# Nanobody candidates against the ParB N-terminal domain-containing protein of Kiloniella litopenaei

The surface covered by the binder was a compact patch on the target, built mostly from two helical stretches and the loops beside them. One side of it held Leu52, Asp53, Pro54, Glu55, Leu57, Lys58 and Ala61; the other held Glu92, Lys95, Ala96, Leu97 and Gly98, with Arg49 at the margin. It was therefore a greasy strip edged with charges of both signs. The target was the ParB N-terminal domain-containing protein from Kiloniella litopenaei, and the sequence used may be one domain of it.

Target sequence: MKISKSSGKLFPIKKMLIKLLGIDRFGRKKVLKVHTLNIDEIYVPAGRRKELDPEKLKLTADKIMEETEQNPISVRQGKGRYVLLRGVHRLEARKALGETTIKGHILQAKQR

The binder was a nanobody of 112 residues, numbered here simply in order along the chain, not by an antibody scheme.

Starting binder sequence: EVQLVESGGGLVQAGGSLRLSCVASGITIGNKLMAWYRQPPGNERDWVATIFSKFTFYADSVKGRFTVSRDNAKNTLYLQMNSLEPEDTATYYCWDSTTNIWGQGTLVTVSS

The predicted pose of the binder on its target:
């Protein structure tokens, strides 16, 4: 597959970023793979945990029960476990409902 | 050190009631997301009930019979179990989502 380059905006490091990030010449991201992750393997950083809002968690749990919350969370690979990047309400709502797995994207470091 | 200690289990006849307690030390349970699980003999651990702030969630098999609550002054989580059935026989565990710590469990046996 031919790698597309954007005109005049590529710095010397952009060749590596295009290969790693999968950005085409129009700056569009390719579709990220969705993984089924074990919730007990996901660490929630303190900063993400303090964002928890009980009302939003309740609404998110309701959407899960109605099968209208399908958006994957985002994690990165950490030492021996995943680290949550985005989706703390989706993750914690599934925990609150007793679920053991969740759909997520596994992102590279510094890709949030 | 964070500890969760369950108590209140025992032998009860079908139709009876028990109240389980989970005393926390090393953390303040406050409005934290906490849950009760149970493990029937020879089976996997199953989710029972969750409390987060003022919101509660229940497995279908216990709705209307079990009530989760907490007393922040005593730093204690409760599970009131009414209309007990033989299928409720299990070791009951308290779980804190923030620390991912489990208690040692308390055995509930419901005789027919």
């Amino acid at each position: 597959m031919k790698i597309s380059k954007s005109s005049g905006k590529l710095f010397p490091i952009k060749k590596m970023l295009i290969k790693l990030l999968g950005i085409d010449r129009f700056g569009r991201k390719k579709v990220l793979k969705v993984h089924t992750l074990n919730i007990d393997e996901i660490y929630v950083p303190a900063g993400r945990r303090k964002e928890l809002d009980p009302e939003k968690l309740k609404l998110t749990a309701d959407k899960i029960m109605e099968e209208t919350e399908q958006n994957p969370i985002s994690v990165r690979q950490g030492k021996g476990r995943y680290v949550l990047l985005r989706g703390v309400h989706r993750l914690e709502a599934r925990k609150a409902l007793g679920e053991t797995t969740i759909k997520g994207h596994i992102l590279q470091a510094k890709q949030r | 050190e964070v500890q969760l200690v369950e108590s209140g289990g025992g032998l009860v006849q079908a139709g009876g009631s028990l109240r389980l307690s989970c005393v926390a030390s090393g953390i303040t349970i406050g409005n934290k997301l906490m849950a009760w699980y149970r493990q029937p003999p020879g089976n996997e651990r199953d989710w029972v009930a969750t409390i987060f702030s003022k919101f509660t969630f229940y497995a279908d098999s216990v709705k209307g019979r079990f009530t989760v609550s907490r007393d922040n002054a005593k730093n204690t989580l409760y599970l009131q179990m009414n209309s007990l059935e033989p299928e409720d026989t299990a070791t009951y565990y308290c779980w804190d989502s923030t620390t991912n710590i489990w208690g040692q469990g308390t055995l509930v046996t419901v005789s027919s």

In the starting model, most of the contact came from the second binding loop, CDR2. Its Phe52, Phe55 and Phe57 lay against the greasy strip, Ser53 touched target Pro54, Lys54 formed a salt bridge with target Glu55, and Thr50 hydrogen-bonded to the backbone of target Ala96. Leu33 in CDR1 and the framework residue Trp47 also met Ala96, while Trp95 and Thr98 in CDR3 reached Lys95 and Arg49. Everything below, the structures as well as the binding effects, was calculated; nothing was measured at the bench. Each candidate was compared with the template, meaning the best design up to that point.

1. Consider p.Phe52Ala, a CDR2 substitution, which was predicted to worsen binding. Phe52 had rested on target Leu52, Pro54 and Leu57, all nonpolar. With alanine there, the model gave no trustworthy placement of the binder, so no new contacts could be read. The likely reason is the loss of a large aromatic side chain from a greasy surface. The starting design remained the template.

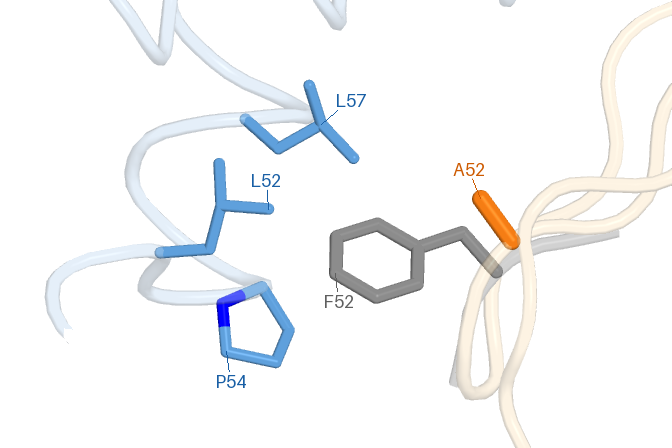
Close-up of p.Phe52Ala, with the old side chain in gray, the new one in orange and target residues Leu52, Pro54 and Leu57 in blue. The close-ups each come from a single predicted structure, whose polar contacts are dashed; the text counts only contacts that most of the models share.

2. If p.Phe55Lys was introduced, the predicted verdict for binding was impairment, and a large one. Phe55, also in CDR2, had covered target Pro54, Glu55 and Lys58. The lysine variant yielded no dependable pose. Lysine could in principle have suited Glu55, but it gave up the aromatic ring and brought a positive charge towards Lys58, which probably counted against it. The template was unchanged.

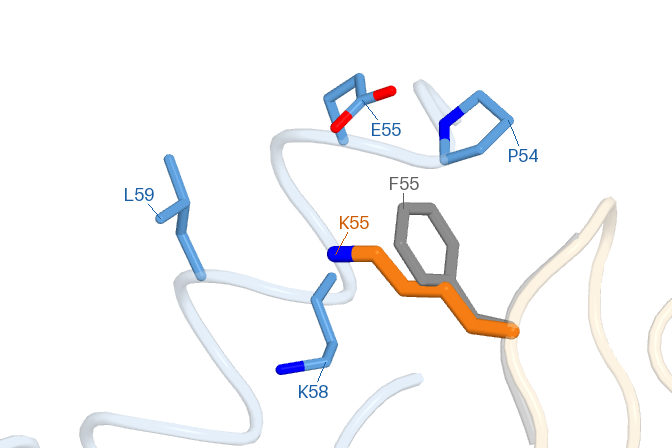
Close-up of p.Phe55Lys, laid onto the earlier design's pose, with target residues Pro54, Glu55, Lys58 and Leu59.

3. In our computational screen, p.Ser97Gln was predicted to weaken binding by a wide margin. Ser97 sat in CDR3 and made only marginal contact with target Arg49, Glu92 and Lys95. Glutamine is polar too, but longer, and the complex could no longer be modelled with confidence. A plausible reading is that this spot had little room for a bigger side chain. The template stayed in place.

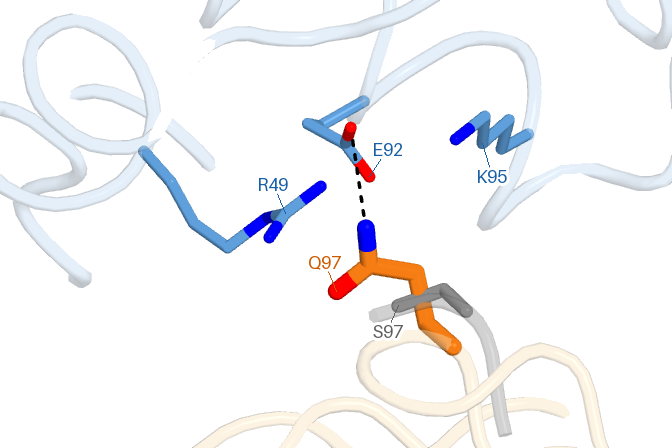
Close-up of p.Ser97Gln, with target residues Arg49, Glu92 and Lys95.

4. A change was made to the binder: p.Ser53Gly. The predicted outcome for binding was a decline. Ser53, between Phe52 and Lys54 in CDR2, had touched target Pro54 with its small side chain. Glycine has no side chain to offer, and the binder's placement became uncertain. Losing that contact may explain the result, as may the extra flexibility that glycine gives a loop. The substitution was not carried forward.

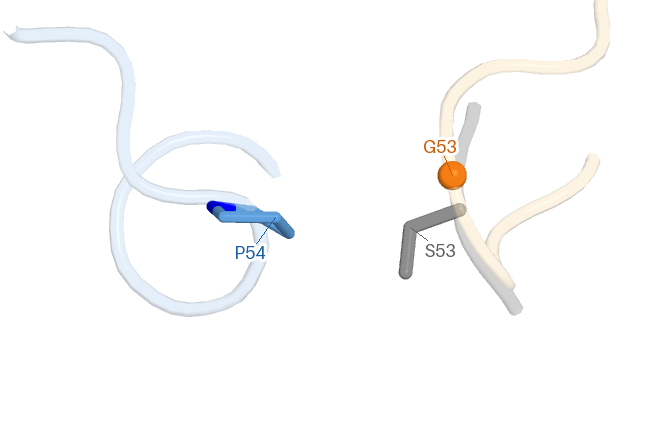
Close-up of p.Ser53Gly, with target residue Pro54.

5. The p.Phe57Glu variant was scored against the template, and its predicted binding was judged much worse. Phe57, near the end of CDR2, had met target Leu57, Lys58, Ala61, Ala96 and Leu97. No reliable arrangement came out of the model once glutamate replaced it. Lys58 might have welcomed a negative charge, but the other four neighbors are nonpolar, and placing a charge among them was probably costly. The template was kept.

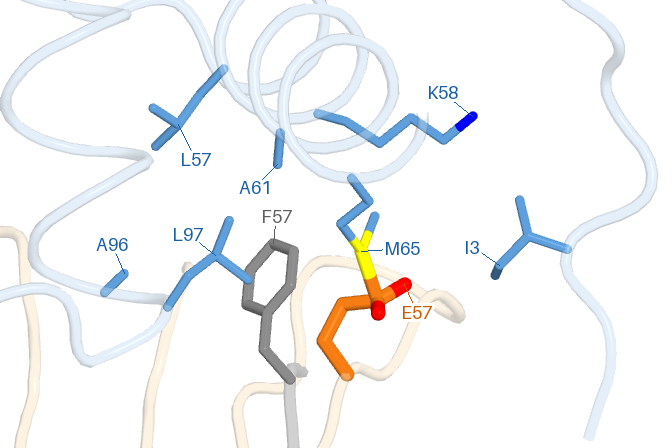
Close-up of p.Phe57Glu, with target residues Ile3, Leu57, Lys58, Ala61, Met65, Ala96 and Leu97.

6. p.Ser97Trp in the binder: likely a much poorer binder than the template, according to the prediction. This was the same CDR3 position as in candidate 3, where serine only grazed Arg49, Glu92 and Lys95 of the target. Tryptophan, the largest natural side chain, left the model without a convincing pose. As with glutamine, its size is the simplest suspect, this time with an aromatic group instead of a polar one. The template did not change.

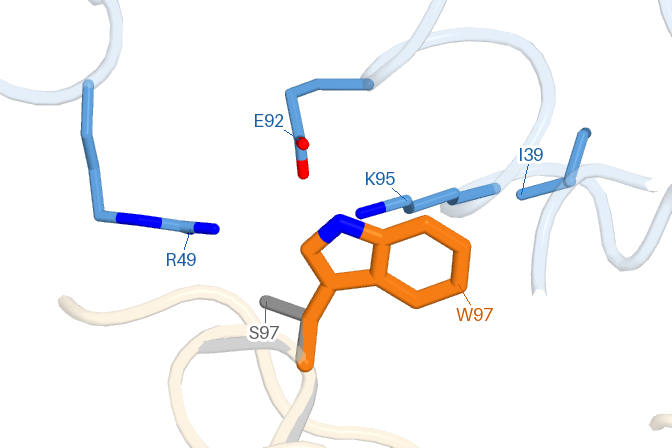
Close-up of p.Ser97Trp, laid onto the earlier design's pose, with target residues Ile39, Arg49, Glu92 and Lys95.

7. Consider p.Leu33Met, in CDR1, which was predicted to improve binding. Leu33 had lain against target Ala96. Methionine kept that contact and added one with target Glu92. Its side chain is nonpolar like leucine's but longer and unbranched, which may have let it reach further along the helix without disturbing its neighbors. The p.Leu33Met design became the new template, and later candidates were built on it.

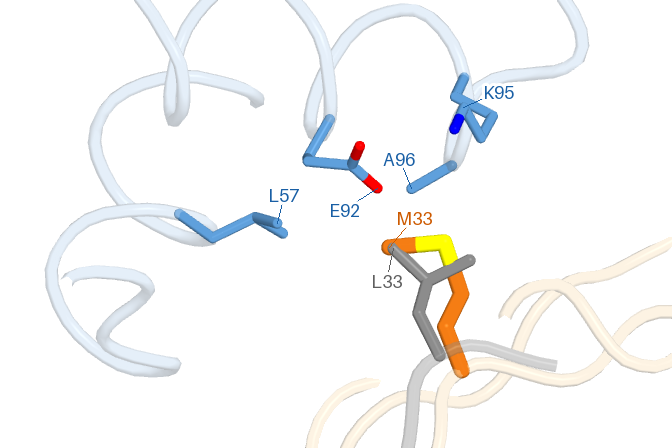
Close-up of p.Leu33Met, with target residues Leu57, Glu92, Lys95 and Ala96.

8. If p.Ser97Lys was introduced, the predicted verdict for binding was a severe impairment. In the new template, Ser97 lay at the edge of contact with target Glu92 and Lys95. Lysine could be attracted to the first but repelled by the second, and it is much larger than serine. The model found no settled position for the complex, so which of these effects dominated cannot be told. The p.Leu33Met design remained the template.

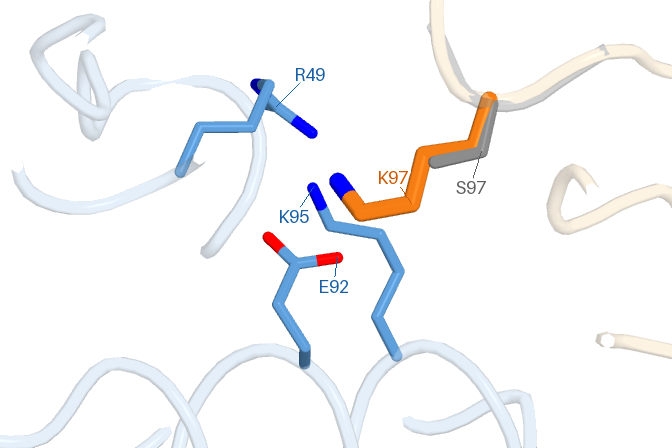
Close-up of p.Ser97Lys, laid onto the earlier design's pose, with target residues Arg49, Glu92 and Lys95.

9. In our computational screen, p.Phe55Ile was predicted to weaken binding. Isoleucine still touched target Pro54 and Lys58, but the contact with target Glu55 was gone, and so was the neighboring salt bridge from binder Lys54 to that same glutamate. Binder Trp47 gained a hydrogen bond to the backbone of target Ala96, which evidently did not make up the difference. Isoleucine is greasy but lacks the aromatic ring, so greasiness alone seemed insufficient here. The template was retained.

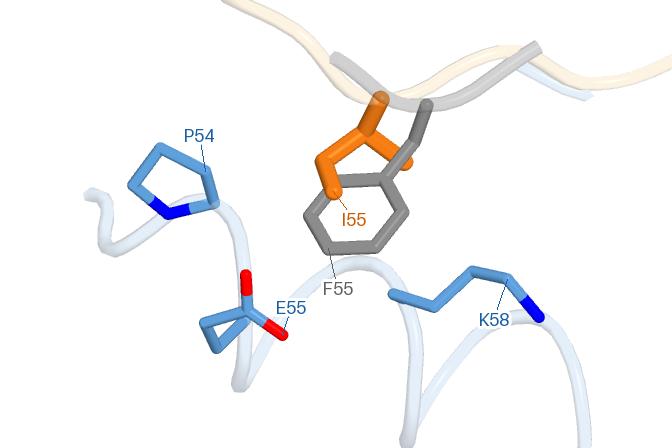
Close-up of p.Phe55Ile, with target residues Pro54, Glu55 and Lys58.

10. A change was made to the binder: p.Met33Tyr. The predicted outcome for binding was a steep decline. Met33 had been in contact with target Glu92 and Ala96. With tyrosine, the interface could not be placed with any certainty. Tyrosine is bulkier and more rigid than methionine and carries a polar hydroxyl group, so it probably fitted poorly where a slim, nonpolar chain had been accommodated. Methionine stayed in the template.

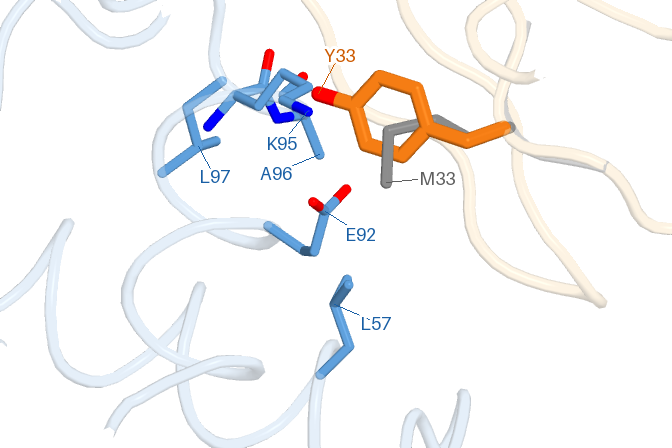
Close-up of p.Met33Tyr, laid onto the earlier design's pose, with target residues Leu57, Glu92, Lys95, Ala96 and Leu97.

11. The p.Thr98Asp variant was scored against the template, and its predicted binding was judged about equivalent. Thr98, in CDR3, had no lasting contact with the target in this template. Aspartate formed a salt bridge with target Arg49, as opposite charges would suggest. Yet the new contact brought no clear predicted gain, perhaps because pulling charged groups away from water cost about as much as the pairing returned. The substitution was not adopted.

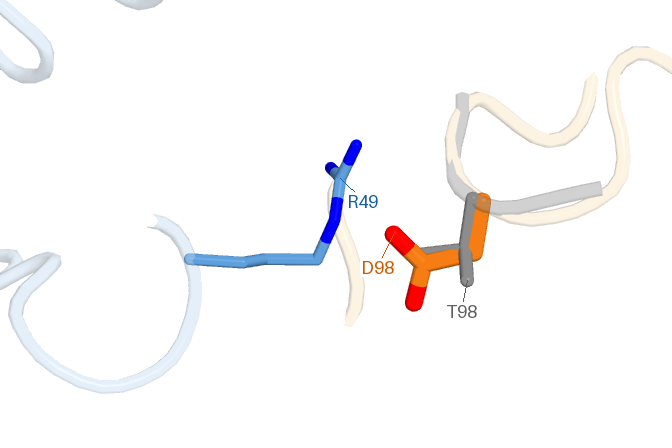
Close-up of p.Thr98Asp, with target residue Arg49.

12. p.Phe57Trp in the binder: likely on par with the template, by prediction. Tryptophan kept every contact phenylalanine had made, with target Leu57, Lys58, Ala61, Ala96 and Leu97. Nearby, binder Met33 exchanged its contact with target Glu92 for one with Lys95. Both side chains are large, aromatic and mostly nonpolar, which probably explains why one could stand in for the other. With no clear advantage, the candidate was set aside and phenylalanine stayed.

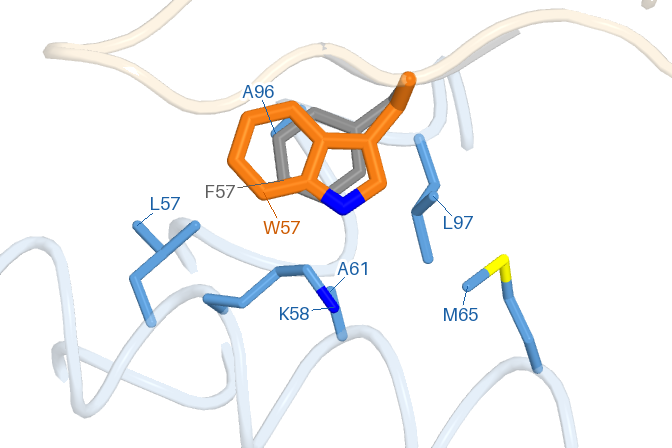
Close-up of p.Phe57Trp, with target residues Leu57, Lys58, Ala61, Met65, Ala96 and Leu97.

13. Consider p.Phe55Leu, which was predicted to worsen binding. Leucine held on to target Pro54 and Lys58 but lost Glu55, and the salt bridge between binder Lys54 and Glu55 vanished as well. Binder Phe57 also gave up its contacts with target Leu57 and Lys58. The pattern resembled that of isoleucine: a greasy side chain without a ring seemed unable to do the work of phenylalanine. The template was unaltered.

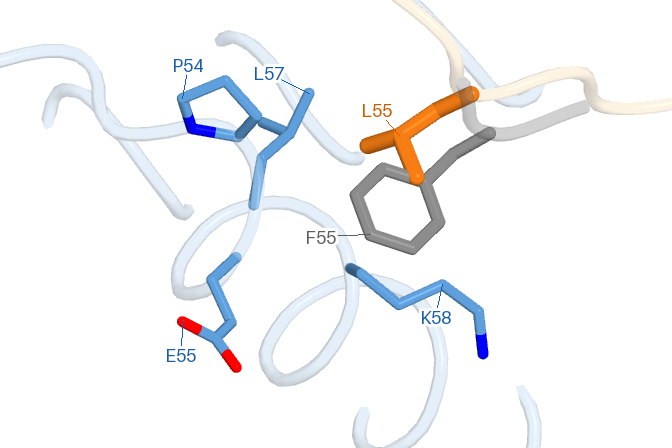
Close-up of p.Phe55Leu, with target residues Pro54, Glu55, Leu57 and Lys58.

14. If p.Phe55Asn was introduced, the predicted verdict for binding was impairment, again a large one. The template's Phe55 covered target Pro54, Glu55 and Lys58. Asparagine is smaller, polar and not aromatic, and the model could not position the resulting complex reliably. Loss of the broad nonpolar ring is the likeliest cause, in keeping with the other replacements at this position. Phenylalanine was kept.

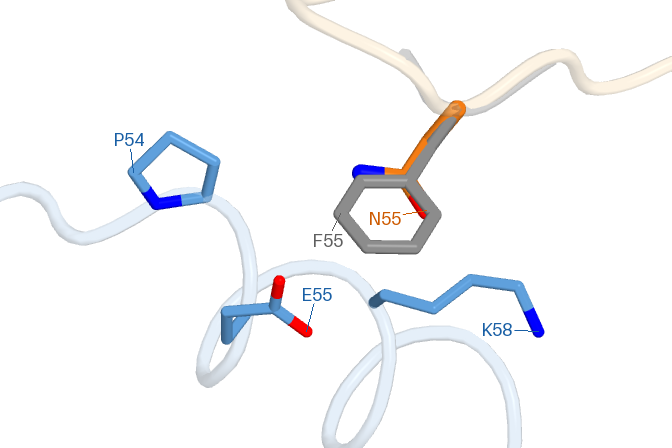
Close-up of p.Phe55Asn, laid onto the earlier design's pose, with target residues Pro54, Glu55 and Lys58.

15. In our computational screen, p.Phe52Leu was predicted to weaken binding greatly. Of the three target residues that Phe52 had touched, leucine kept only Leu57, losing Leu52 and Pro54. Elsewhere, binder Phe57 lost its contact with target Leu57, Trp95 lost Lys95, and Met33 moved from Glu92 to Lys95. The missing aromatic ring probably mattered, although the contacts do not explain why leucine fared so badly when it is closer to phenylalanine than alanine is. The template stood.

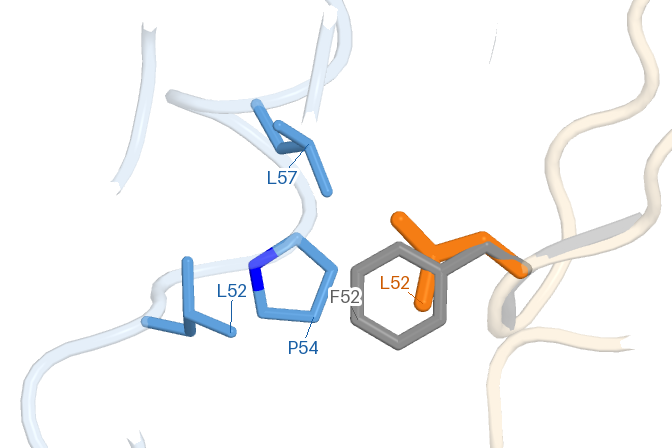
Close-up of p.Phe52Leu, with target residues Leu52, Pro54 and Leu57.

16. A change was made to the binder: p.Ser97Arg. The predicted outcome for binding was a large decline. Arginine did form a salt bridge with target Glu92, but it also lay against Lys95, which carries the same positive charge. The whole binder shifted on the target, and Met33 lost its contact with Glu92. The attraction was probably outweighed by the bulk and the repulsion that came with it. Serine remained in the template.

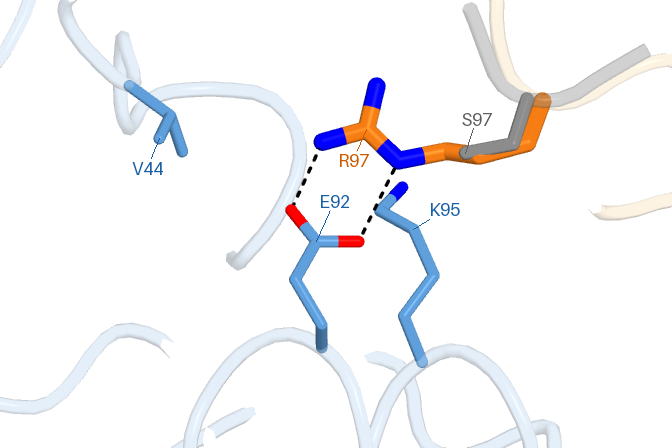
Close-up of p.Ser97Arg, with target residues Val44, Glu92 and Lys95.

17. The p.Lys32His variant was scored against the template, and its predicted binding was judged better. Position 32, in CDR1 beside Met33, had no lasting contact with the target either before or after the change. The one difference seen at the interface was a hydrogen bond from binder Ser97 to target Glu92. How a substitution at position 32 brought that about is not evident from the contacts. The design was adopted as the new template.

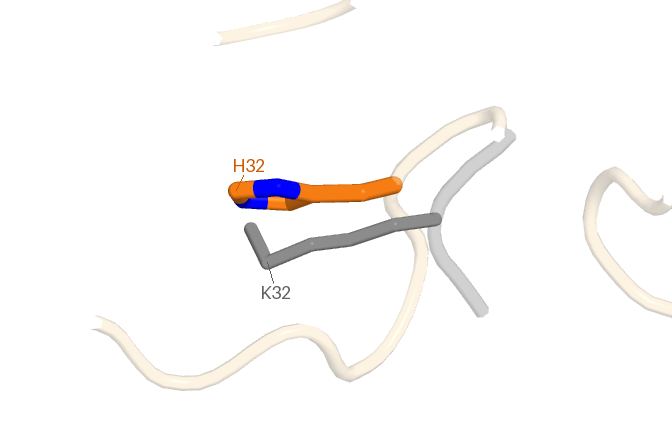
Close-up of p.Lys32His, with no target residue near enough to be drawn.

The best design overall was this last one, carrying p.Lys32His/p.Leu33Met relative to the start. It was predicted to bind far better than the starting design, and its modelled interface was a confident one.

Final binder sequence: EVQLVESGGGLVQAGGSLRLSCVASGITIGNHMMAWYRQPPGNERDWVATIFSKFTFYADSVKGRFTVSRDNAKNTLYLQMNSLEPEDTATYYCWDSTTNIWGQGTLVTVSS

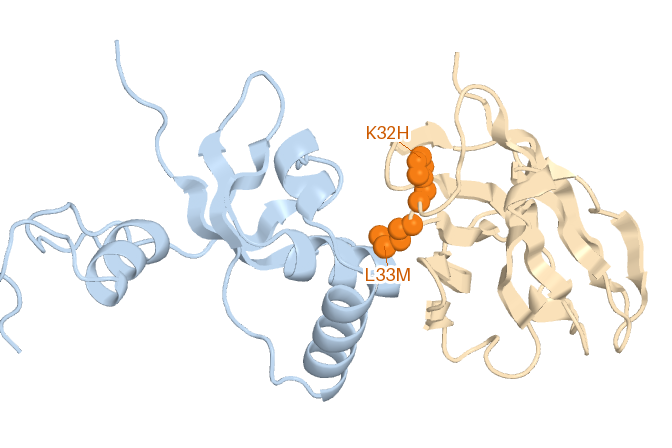
The whole final complex, with the target in pale blue, the binder in pale orange and the side chains that differ from the start as orange spheres.

What this target wants from a binder, as far as the predictions go, is above all an aromatic CDR2. Position 55 favored phenylalanine over lysine, asparagine, isoleucine and leucine, so neither charge, polarity nor plain greasiness replaced the ring against Pro54, Glu55 and Lys58. Position 52 favored phenylalanine over alanine and leucine. Position 57 accepted phenylalanine or tryptophan about equally, while glutamate was strongly disfavored. Between them, Ser53 was preferred to glycine, and Lys54 paired with target Glu55, though no replacement for that lysine was tried.

In CDR1, position 33 favored a slim, flexible, nonpolar side chain: methionine over leucine, and both methionine and its contacts over tyrosine. Histidine was preferred to lysine at position 32, for reasons that remain open. In CDR3, position 97 is best left small. Glutamine, tryptophan, lysine and arginine were all predicted to be much worse than serine, even when arginine gained a salt bridge. The aspartate at position 98 taught a similar caution, since a new charge pair at the rim did not by itself bring a predicted improvement.